Reading antibody mutants against a bacterial cupin

The starting design is an antibody Fv, a paired heavy and light variable domain, with no well-defined way of sitting on its target, a cupin from Bacteria. All structures and binding changes here are a model's predictions, not experimental observations.

Target: MKKITVKRLEDEELCKRGIFSWPIWEKEVSKFSWIYSEEEACYIVDGKATVTPLDGQHAISVSSGDYVVFPAGLECIWEIHEAIKKHFNFE

Starting design: VH: EVQLVESGGGLVQPGGSLRLSCAASGFTIDDFIMHWVRQAPGKGLEWVGWIIPMNGQTNYADSVKGRFTISADTSKNTAYLQMNSLRAEDTAVYYCARLGIDDDDDDPSIIPLAYWGQGTLVTVSS VL: DIQMTQSPSSLSASVGDRVTITCRASQDIDYALAWYQQKPGKAPKLLIYSADNLQSGVPSRFSGSGSGTDFTLTISSLQPEDFATYYCQQTKSPKLTFGQGTKVEIK

This is the structural model for those sequences.
Amino acid sequence: MKKITVKRLEDEELCKRGIFSWPIWEKEVSKFSWIYSEEEACYIVDGKATVTPLDGQHAISVSSGDYVVFPAGLECIWEIHEAIKKHFNFE
Amino acid sequence: EVQLVESGGGLVQPGGSLRLSCAASGFTIDDFIMHWVRQAPGKGLEWVGWIIPMNGQTNYADSVKGRFTISADTSKNTAYLQMNSLRAEDTAVYYCARLGIDDDDDDPSIIPLAYWGQGTLVTVSS
Amino acid sequence: DIQMTQSPSSLSASVGDRVTITCRASQDIDYALAWYQQKPGKAPKLLIYSADNLQSGVPSRFSGSGSGTDFTLTISSLQPEDFATYYCQQTKSPKLTFGQGTKVEIK
């Protein structure tokens, strides 16, 4: 089973990947369910959230500065604690 | 309180079309994946498909792919199942259903298909 | 797709009996397994999720166990209101699949 990955990238690497030119997604404090039909990479600009996978993986916390990859086929619950702004891209 | 109410079932001829509605209350459907599940008379449960209302993405069982379309209208808090090219084997009670969430503590859990509507009967017969 | 196979297809039991229903997944689904009860003319009702977690309001005579590919629903002391059909369902994959059902008849 593919896992959610979270890491911090250096500013130089963020620029090389063109992350700040990726589309932006924003969401206020809320809770919602989601399914990733394709792998999604994202960079959290602002906010805090917990993502709980349906498949029994442990929940993860994401926050400003995190580079996160969600695997294709993942079903989860997003719980947004502080309004999220993120750049995202499909792989 | 979460409630789901299906409507739009009825008698239709083979090759015909019918649109089912799932009216939601107690939550905003934009926030939750909505499922359709059907049950032919005297048979078991069969998943039909789901929609992510927030972005419009859908997925379907192979038995209905290309014939059925799931959509949502967030302004009406309603999901829809458009059924085209209907066949006798599509005769069933159609349910809509939603996940539940157990958030009693700091480690929330997903509860699969905790909420179901009452179902609406579709009969495909000459 | 993940196929779910229930056993038995039907059974007859007396009030007070211990009833066991099994469900087998075609591949490892860890604990991602739910059990539903359905009475004639009614929508299914969730009993158990994540293999062994009892849904709120469900009597404690219902219990679930198992992981991986083999799962069990147990009714420790069958009651007249437990006459129903029971379905398992995997929640590992977004393409949901159900077992074919087990009809429990009280005799």
């Amino acid at each position: 089973m593919k896992k959610i990955t979270v890491k911090r990238l250096e500013d130089e690497e963020l620029c090389k990947r063109g992350i700040f030119s990726w589309p932006i997604w924003e969401k206020e404090v809320s809770k919602f369910s989601w399914i990733y039909s394709e792998e999604e990479a994202c960079y959290i600009v602002d906010g805090k959230a917990t993502v709980t996978p349906l498949d029994g993986q442990h929940a993860i916390s994401v926050s400003s500065g995190d580079y996160v990859v969600f695997p294709a086929g993942l079903e989860c619950i997003w719980e947004i604690h502080e309004a999220i702004k993120k750049h995202f891209n499909f792989e | 309180e979460v409630q789901l109410v299906e409507s739009g079932g009825g008698l239709v001829q083979p090759g015909g079309s019918l649109r089912l509605s799932c009216a939601a209350s107690g939550f905003t459907i934009d926030d939750f994946i909505m499922h359709w599940v059907r049950q032919a008379p005297g048979k078991g449960l069969e998943w039909v498909g789901w929609i992510i209302p927030m972005n419009g993405q859908t997925n379907y069982a192979d038995s209905v792919k290309g014939r059925f379309t799931i959509s949502a209208d967030t302004s009406k808090n309603t999901a829809y199942l458009q059924m085209n090219s209907l066949r006798a084997e599509d005769t069933a009670v159609y349910y809509c259903a939603r996940l539940g969430i157990d958030d009693d503590d700091d480690d929330p859990s997903i509860i699969p298909l905790a909420y179901w509507g009452q179902g609406t009967l579709v009969t495909v017969s000459s | 797709d993940i196929q779910m196979t229930q056993s038995p297809s039907s059974l007859s039991a007396s009030v007070g009996d211990r009833v066991t229903i099994t469900c087998r997944a075609s591949q490892d689904i860890d604990y991602a397994l739910a059990w539903y009860q359905q009475k004639p003319g009614k929508a299914p009702k969730l009993l158990i999720y994540s293999a062994d977690n009892l849904q709120s309001g469900v009597p404690s005579r219902f219990s679930g166990s198992g992981s991986g590919t083999d799962f069990t629903l147990t009714i420790s002391s069958l009651q007249p209101e437990d006459f129903a059909t029971y379905y398992c369902q995997q929640t590992k994959s977004p393409k949901l699949t159900f077992g074919q059902g087990t009809k429990v008849e009280i005799k």

Residues are numbered sequentially along each chain, not by an antibody scheme, and antibody residues are labelled heavy or light. Each mutant is made from, and compared with, the reference, the best design so far.

The first mutant combines heavy I52Y in CDR-H2 with heavy I110L in CDR-H3, and is predicted to impair binding. One swap adds an aromatic ring and the other moves a branch point, but neither design has a reliable pose from which to read a cause.

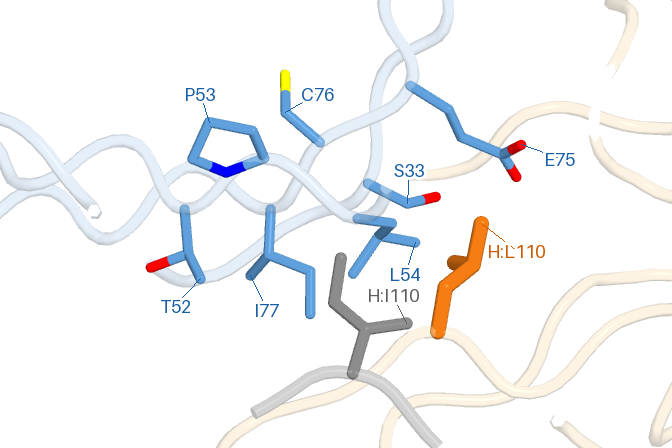
Heavy I110L near target Thr52, Leu54 and Ile77, with the old side chain gray, the new one orange and target residues blue. Here and below, any dashes link polar atoms that lie close in one sampled model; the discussion ignores those that don't recur across predictions.

Heavy F32Y in CDR-H1, together with heavy D103T in CDR-H3, scores below the reference. The pair adds a hydroxyl to a ring and removes a negative charge, and the placement remains uncertain.

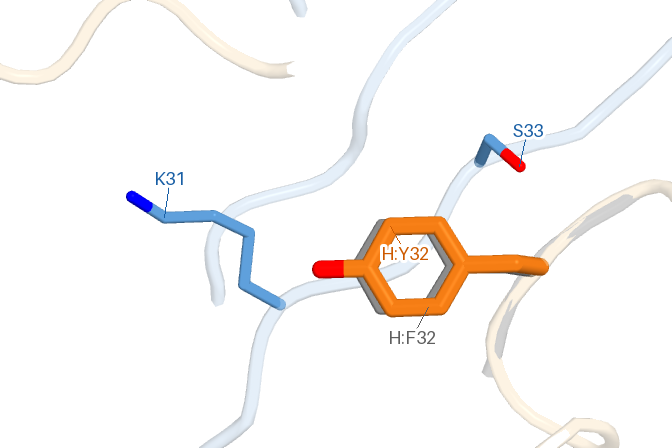
Heavy F32Y with target Lys31 and Ser33.

Light D30S, in CDR-L1, leaves predicted binding about unchanged. The serine makes no consistent contact with the target, and the starting design remains the reference.

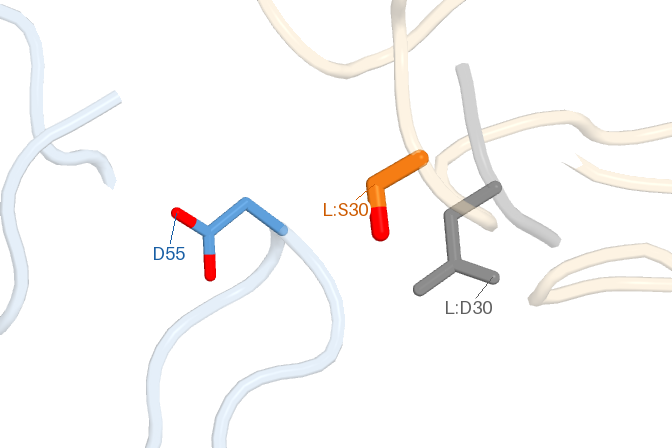
Light D30S with target Asp55.

Pairing heavy D31W with heavy L99G is predicted to diminish binding. CDR-H1 trades an acid for a large ring while CDR-H3 loses a hydrophobic side chain. With no settled pose, neither can be singled out.

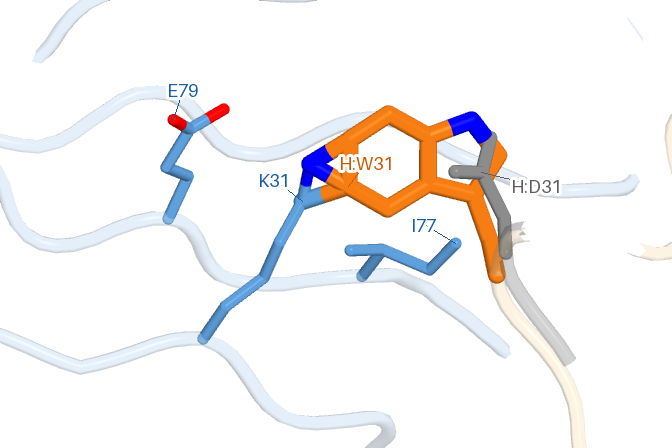
Heavy D31W with target Lys31, Ile77 and Glu79, the old binder laid onto the new pose.

Heavy M54P with heavy D103P scores below the reference. Prolines restrict the backbone, here in CDR-H2 and CDR-H3, but there are no dependable contacts to explain the result.

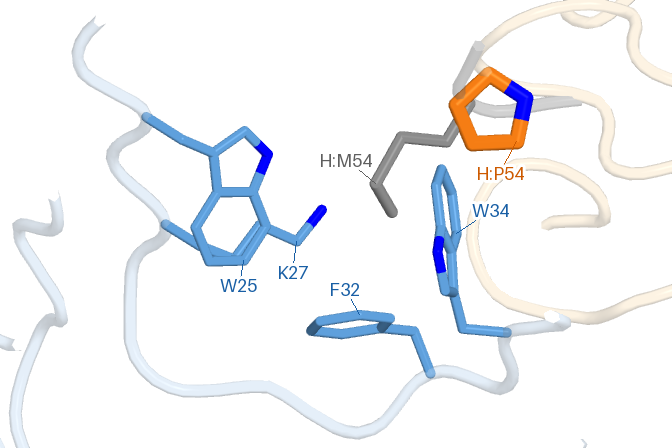
Heavy M54P with target Trp25, Phe32 and Trp34.

Heavy I110L returns alongside light K92Y in CDR-L3, and the mutant scores level with the reference. Its position on the target is still unresolved, and neither swap is kept.

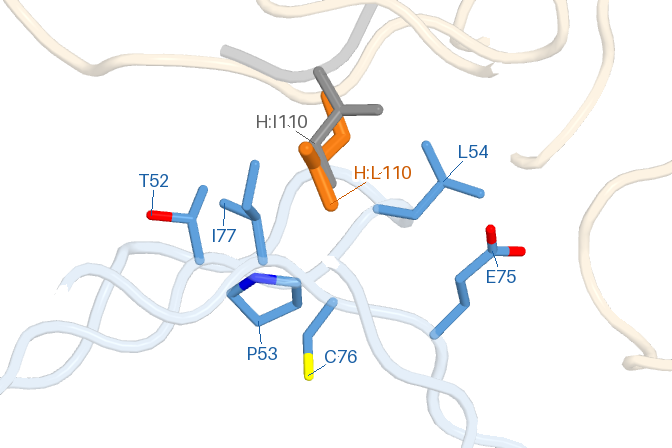
Heavy I110L with target Thr52, Leu54 and Ile77.

Heavy P108L with light P94I is predicted to improve binding, and a defined pose appears. Heavy Leu108, in CDR-H3, lies against target Lys31, Thr52 and Ile77, while light Ile94, in CDR-L3, meets target Ile35 and Gly73. Both replace proline with a branched hydrophobic side chain, plausibly suiting the exposed isoleucines on the target's strands. This mutant cannot divide the credit between them. It becomes the reference, carrying both forward.

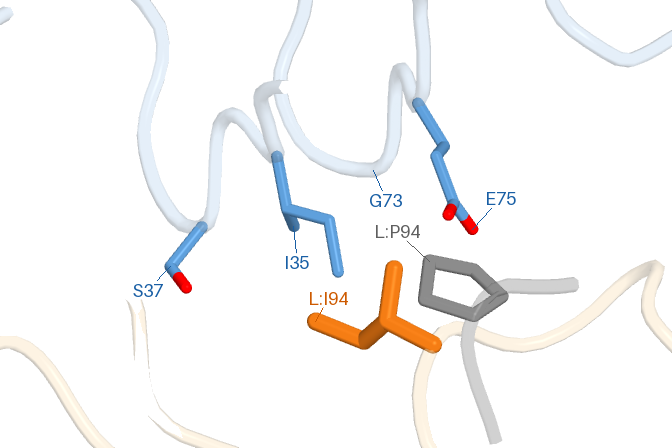
Light P94I with target Ile35, Ser37, Gly73 and Glu75.

Combining heavy M54G with light T91Y is predicted to impair binding. In the reference, heavy Met54 rests against target Trp25, Phe32 and Trp34, and light Thr91 only grazes target Leu54. The mutant loses the defined pose. Stripping methionine from an aromatic patch is a plausible cause, though the bulky new tyrosine could also contribute.

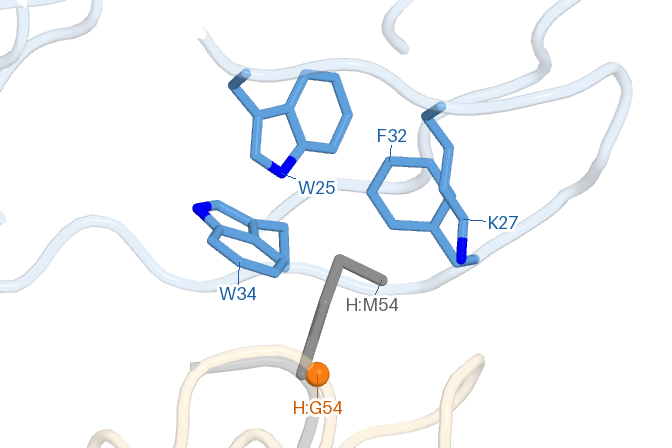
Heavy M54G with target Trp25, Lys27, Phe32 and Trp34.

Heavy I52Q is predicted to boost binding. The isoleucine packs against target Trp34 and Ile35; glutamine keeps the Trp34 contact and hydrogen-bonds to the backbone of Ile35. Elsewhere, heavy Leu99 gains contact with target Ile77, and heavy Ile33 loses contact with target Trp34. The likely lesson is that a strand with an available backbone group can reward a polar side chain, even among hydrophobic neighbours. Heavy Gln52 joins the reference.

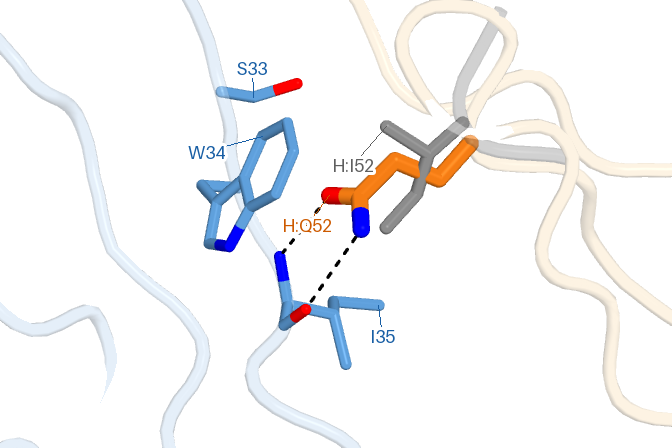
Heavy I52Q with target Ser33, Trp34 and Ile35.

Heavy M54V scores far below the reference. Methionine now touches target Phe32 and Trp34, whereas valine reaches only Trp34. Heavy Asn55 also loses Trp34, although heavy Leu108 picks up target Glu79. Hydrophobicity alone seems insufficient: methionine's long, flexible side chain can span both rings. That would also fit the earlier glycine and proline mutants, though each carried a second swap.

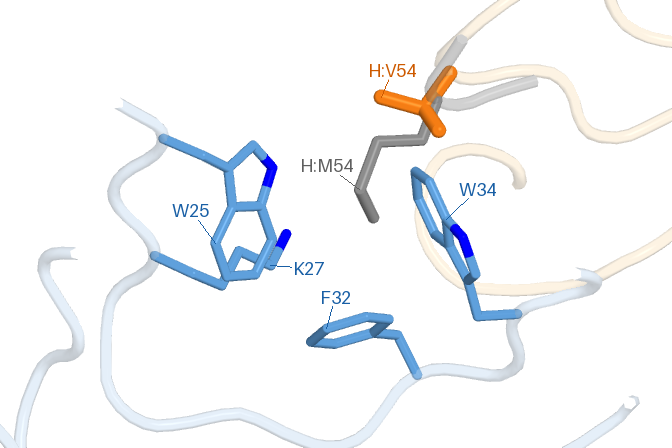
Heavy M54V with target Trp25, Phe32 and Trp34.

Heavy Q52Y is predicted to diminish binding sharply. Glutamine's packing on target Trp34 and its bond to the Ile35 backbone give way to an uncertain pose. A rigid ring probably cannot fit where the slender amide does, consistent with the first mutant, which also had tyrosine here.

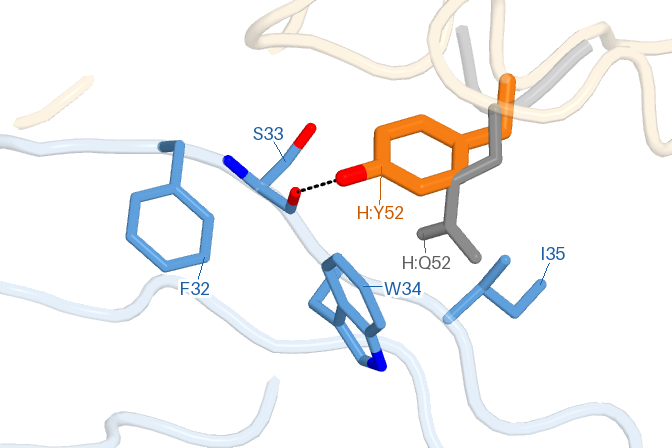
Heavy Q52Y with target Phe32, Ser33, Trp34 and Ile35.

With heavy L99Q, the mutant falls far below the reference in score. Leucine's contact with target Ile77 is exchanged for hydrogen bonds to target Ser33 and Glu75. Heavy Met54 gains target Trp25, but heavy Ile33 loses its backbone hydrogen bond to target Ser33, and heavy Ile110 loses target Thr52. New hydrogen bonds need not be a net gain: these apparently fail to repay the lost packing and the cost of taking an amide out of water.

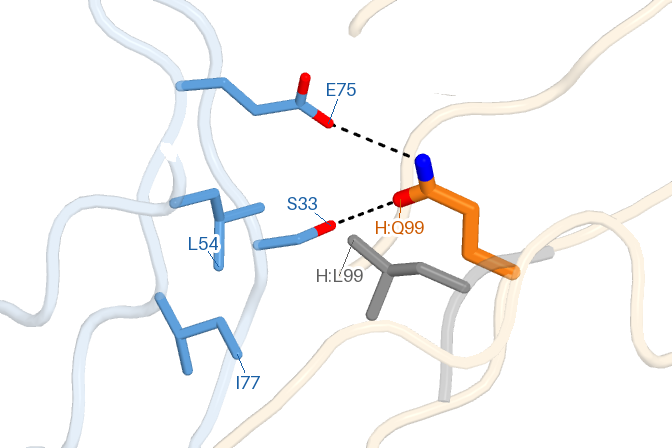
Heavy L99Q with target Ser33, Glu75 and Ile77.

Reverting to proline with heavy L108P is predicted to impair binding. Leucine sits against target Thr52 and Ile77, while proline merely brushes Thr50, Thr52 and Ala59. Heavy Ile33 regains target Trp34, without rescuing the mutant. This isolates one half of the earlier double swap and shows that heavy Leu108 contributes in its own right, probably by reaching Ile77.

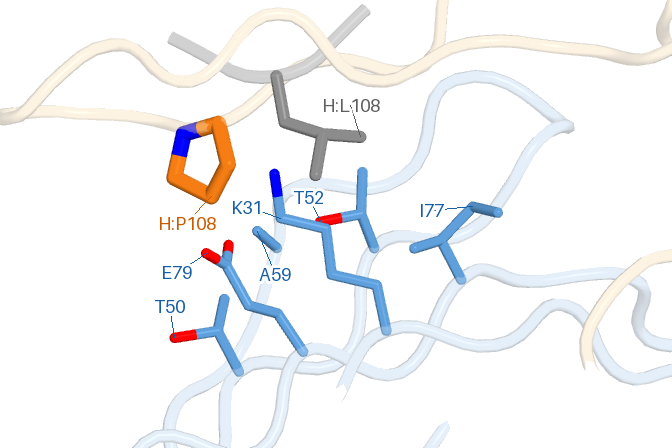
Heavy L108P with target Thr50, Thr52, Ala59 and Ile77.

Heavy I110Y scores below the reference. Isoleucine nestles among target Thr52, Leu54 and Ile77, but tyrosine retains only Leu54, and heavy Leu108 loses target Thr52 as well. The larger side chain covers less of this patch, suggesting that a compact aliphatic shape fits better.

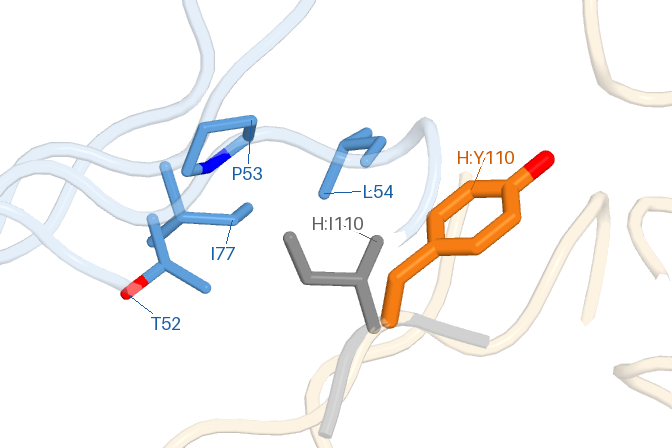
Heavy I110Y with target Thr52, Pro53, Leu54 and Ile77.

Light A32N, in CDR-L1, is predicted to improve binding. Alanine has no lasting contact, whereas asparagine reaches Asp55 in a target loop, and heavy Ile110 adds target Cys76. A somewhat longer polar side chain seems suited to this acidic neighbour, although the modelled contact is packing and not a hydrogen bond. This mutant is the new reference.

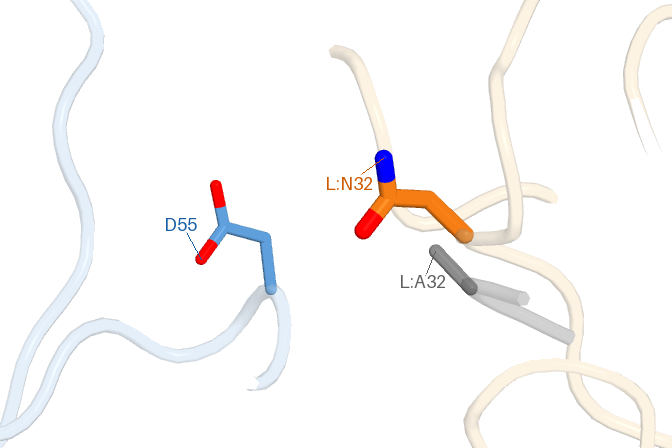
Light A32N with target Asp55.

Heavy D104S with light K92R scores above the reference, and both swaps are kept. Neither aspartate nor serine at heavy 104 steadily touches the target, nor does light Lys92, and the arginine only skims target Met1. Meanwhile heavy Ile33 stops packing against target Ser33, and heavy Ile110 loses target Cys76. The contacts do not explain the gain, and neither swap can claim it alone.

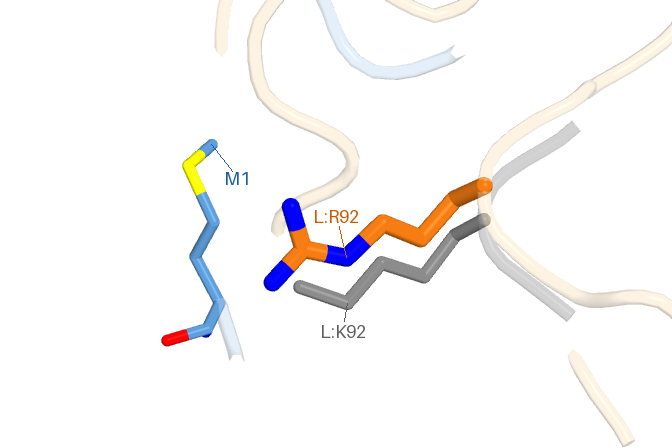
Light K92R with target Met1.

Heavy L99I is predicted to diminish binding. Both isomers touch target Ile77, so the contacts offer no explanation. Isoleucine branches nearer the backbone, which may fit less comfortably at the base of CDR-H3.

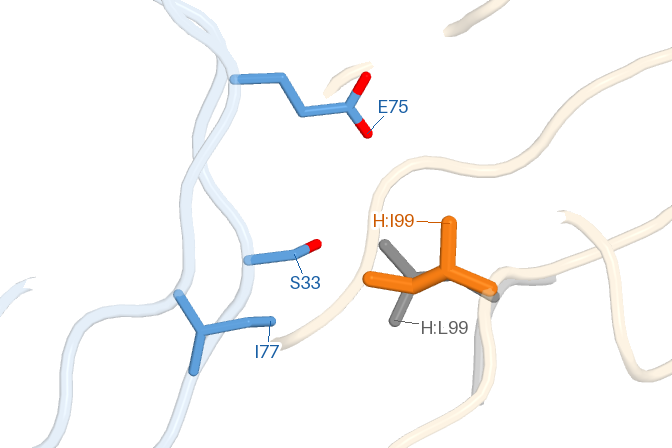
Heavy L99I with target Ser33, Glu75 and Ile77.

The best design overall therefore carries heavy I52Q, D104S and P108L, and light A32N, K92R and P94I. It scores far above the start and has a confidently modelled interface.

Final design: VH: EVQLVESGGGLVQPGGSLRLSCAASGFTIDDFIMHWVRQAPGKGLEWVGWIQPMNGQTNYADSVKGRFTISADTSKNTAYLQMNSLRAEDTAVYYCARLGIDDSDDDLSIIPLAYWGQGTLVTVSS VL: DIQMTQSPSSLSASVGDRVTITCRASQDIDYNLAWYQQKPGKAPKLLIYSADNLQSGVPSRFSGSGSGTDFTLTISSLQPEDFATYYCQQTRSIKLTFGQGTKVEIK

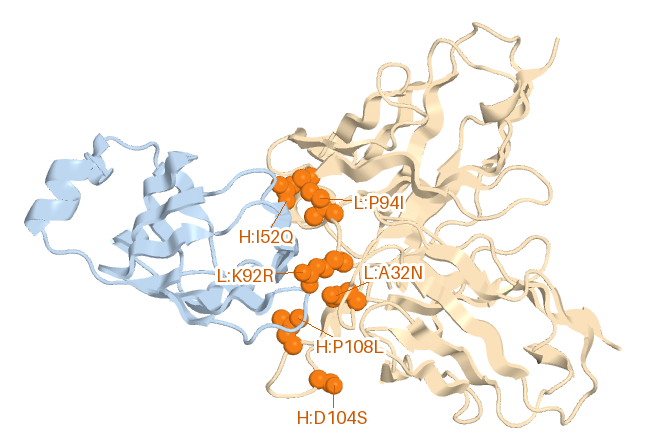
The whole final complex, with the target pale blue, the binder pale orange and side chains that differ from the start as orange spheres.

On this target, the predictions favor covering two hydrophobic patches while satisfying the backbone of the strand that carries Ser33 and Ile35. At target Phe32 and Trp34, they favor a long, flexible methionine at heavy 54, supported by heavy Asn55. Heavy 52 does best with glutamine, which packs on target Trp34 and bonds to the Ile35 backbone. Heavy Asp31 and Ile33 add backbone hydrogen bonds with target Ser33, while heavy Ile33, heavy Trp50 and light Ile94 cover target Ile35.

Around target Ile77, Thr52 and Leu54, the predictions favor aliphatic side chains: leucine at heavy 99 and 108 and isoleucine at heavy 110, joined by heavy Ile101. Polar residues complete the site. Heavy Asp31 and Asp103 form salt bridges with target Lys27 and Lys31 respectively, heavy Gln57 hydrogen-bonds to target Ser37, and light Asn32 meets target Asp55. Of these, only light Asn32 is tested by a swap on its own.

The predictions disfavor tyrosine at heavy 52 or 110, a short side chain at heavy 54, proline at heavy 108, and glutamine or even isoleucine in place of heavy Leu99.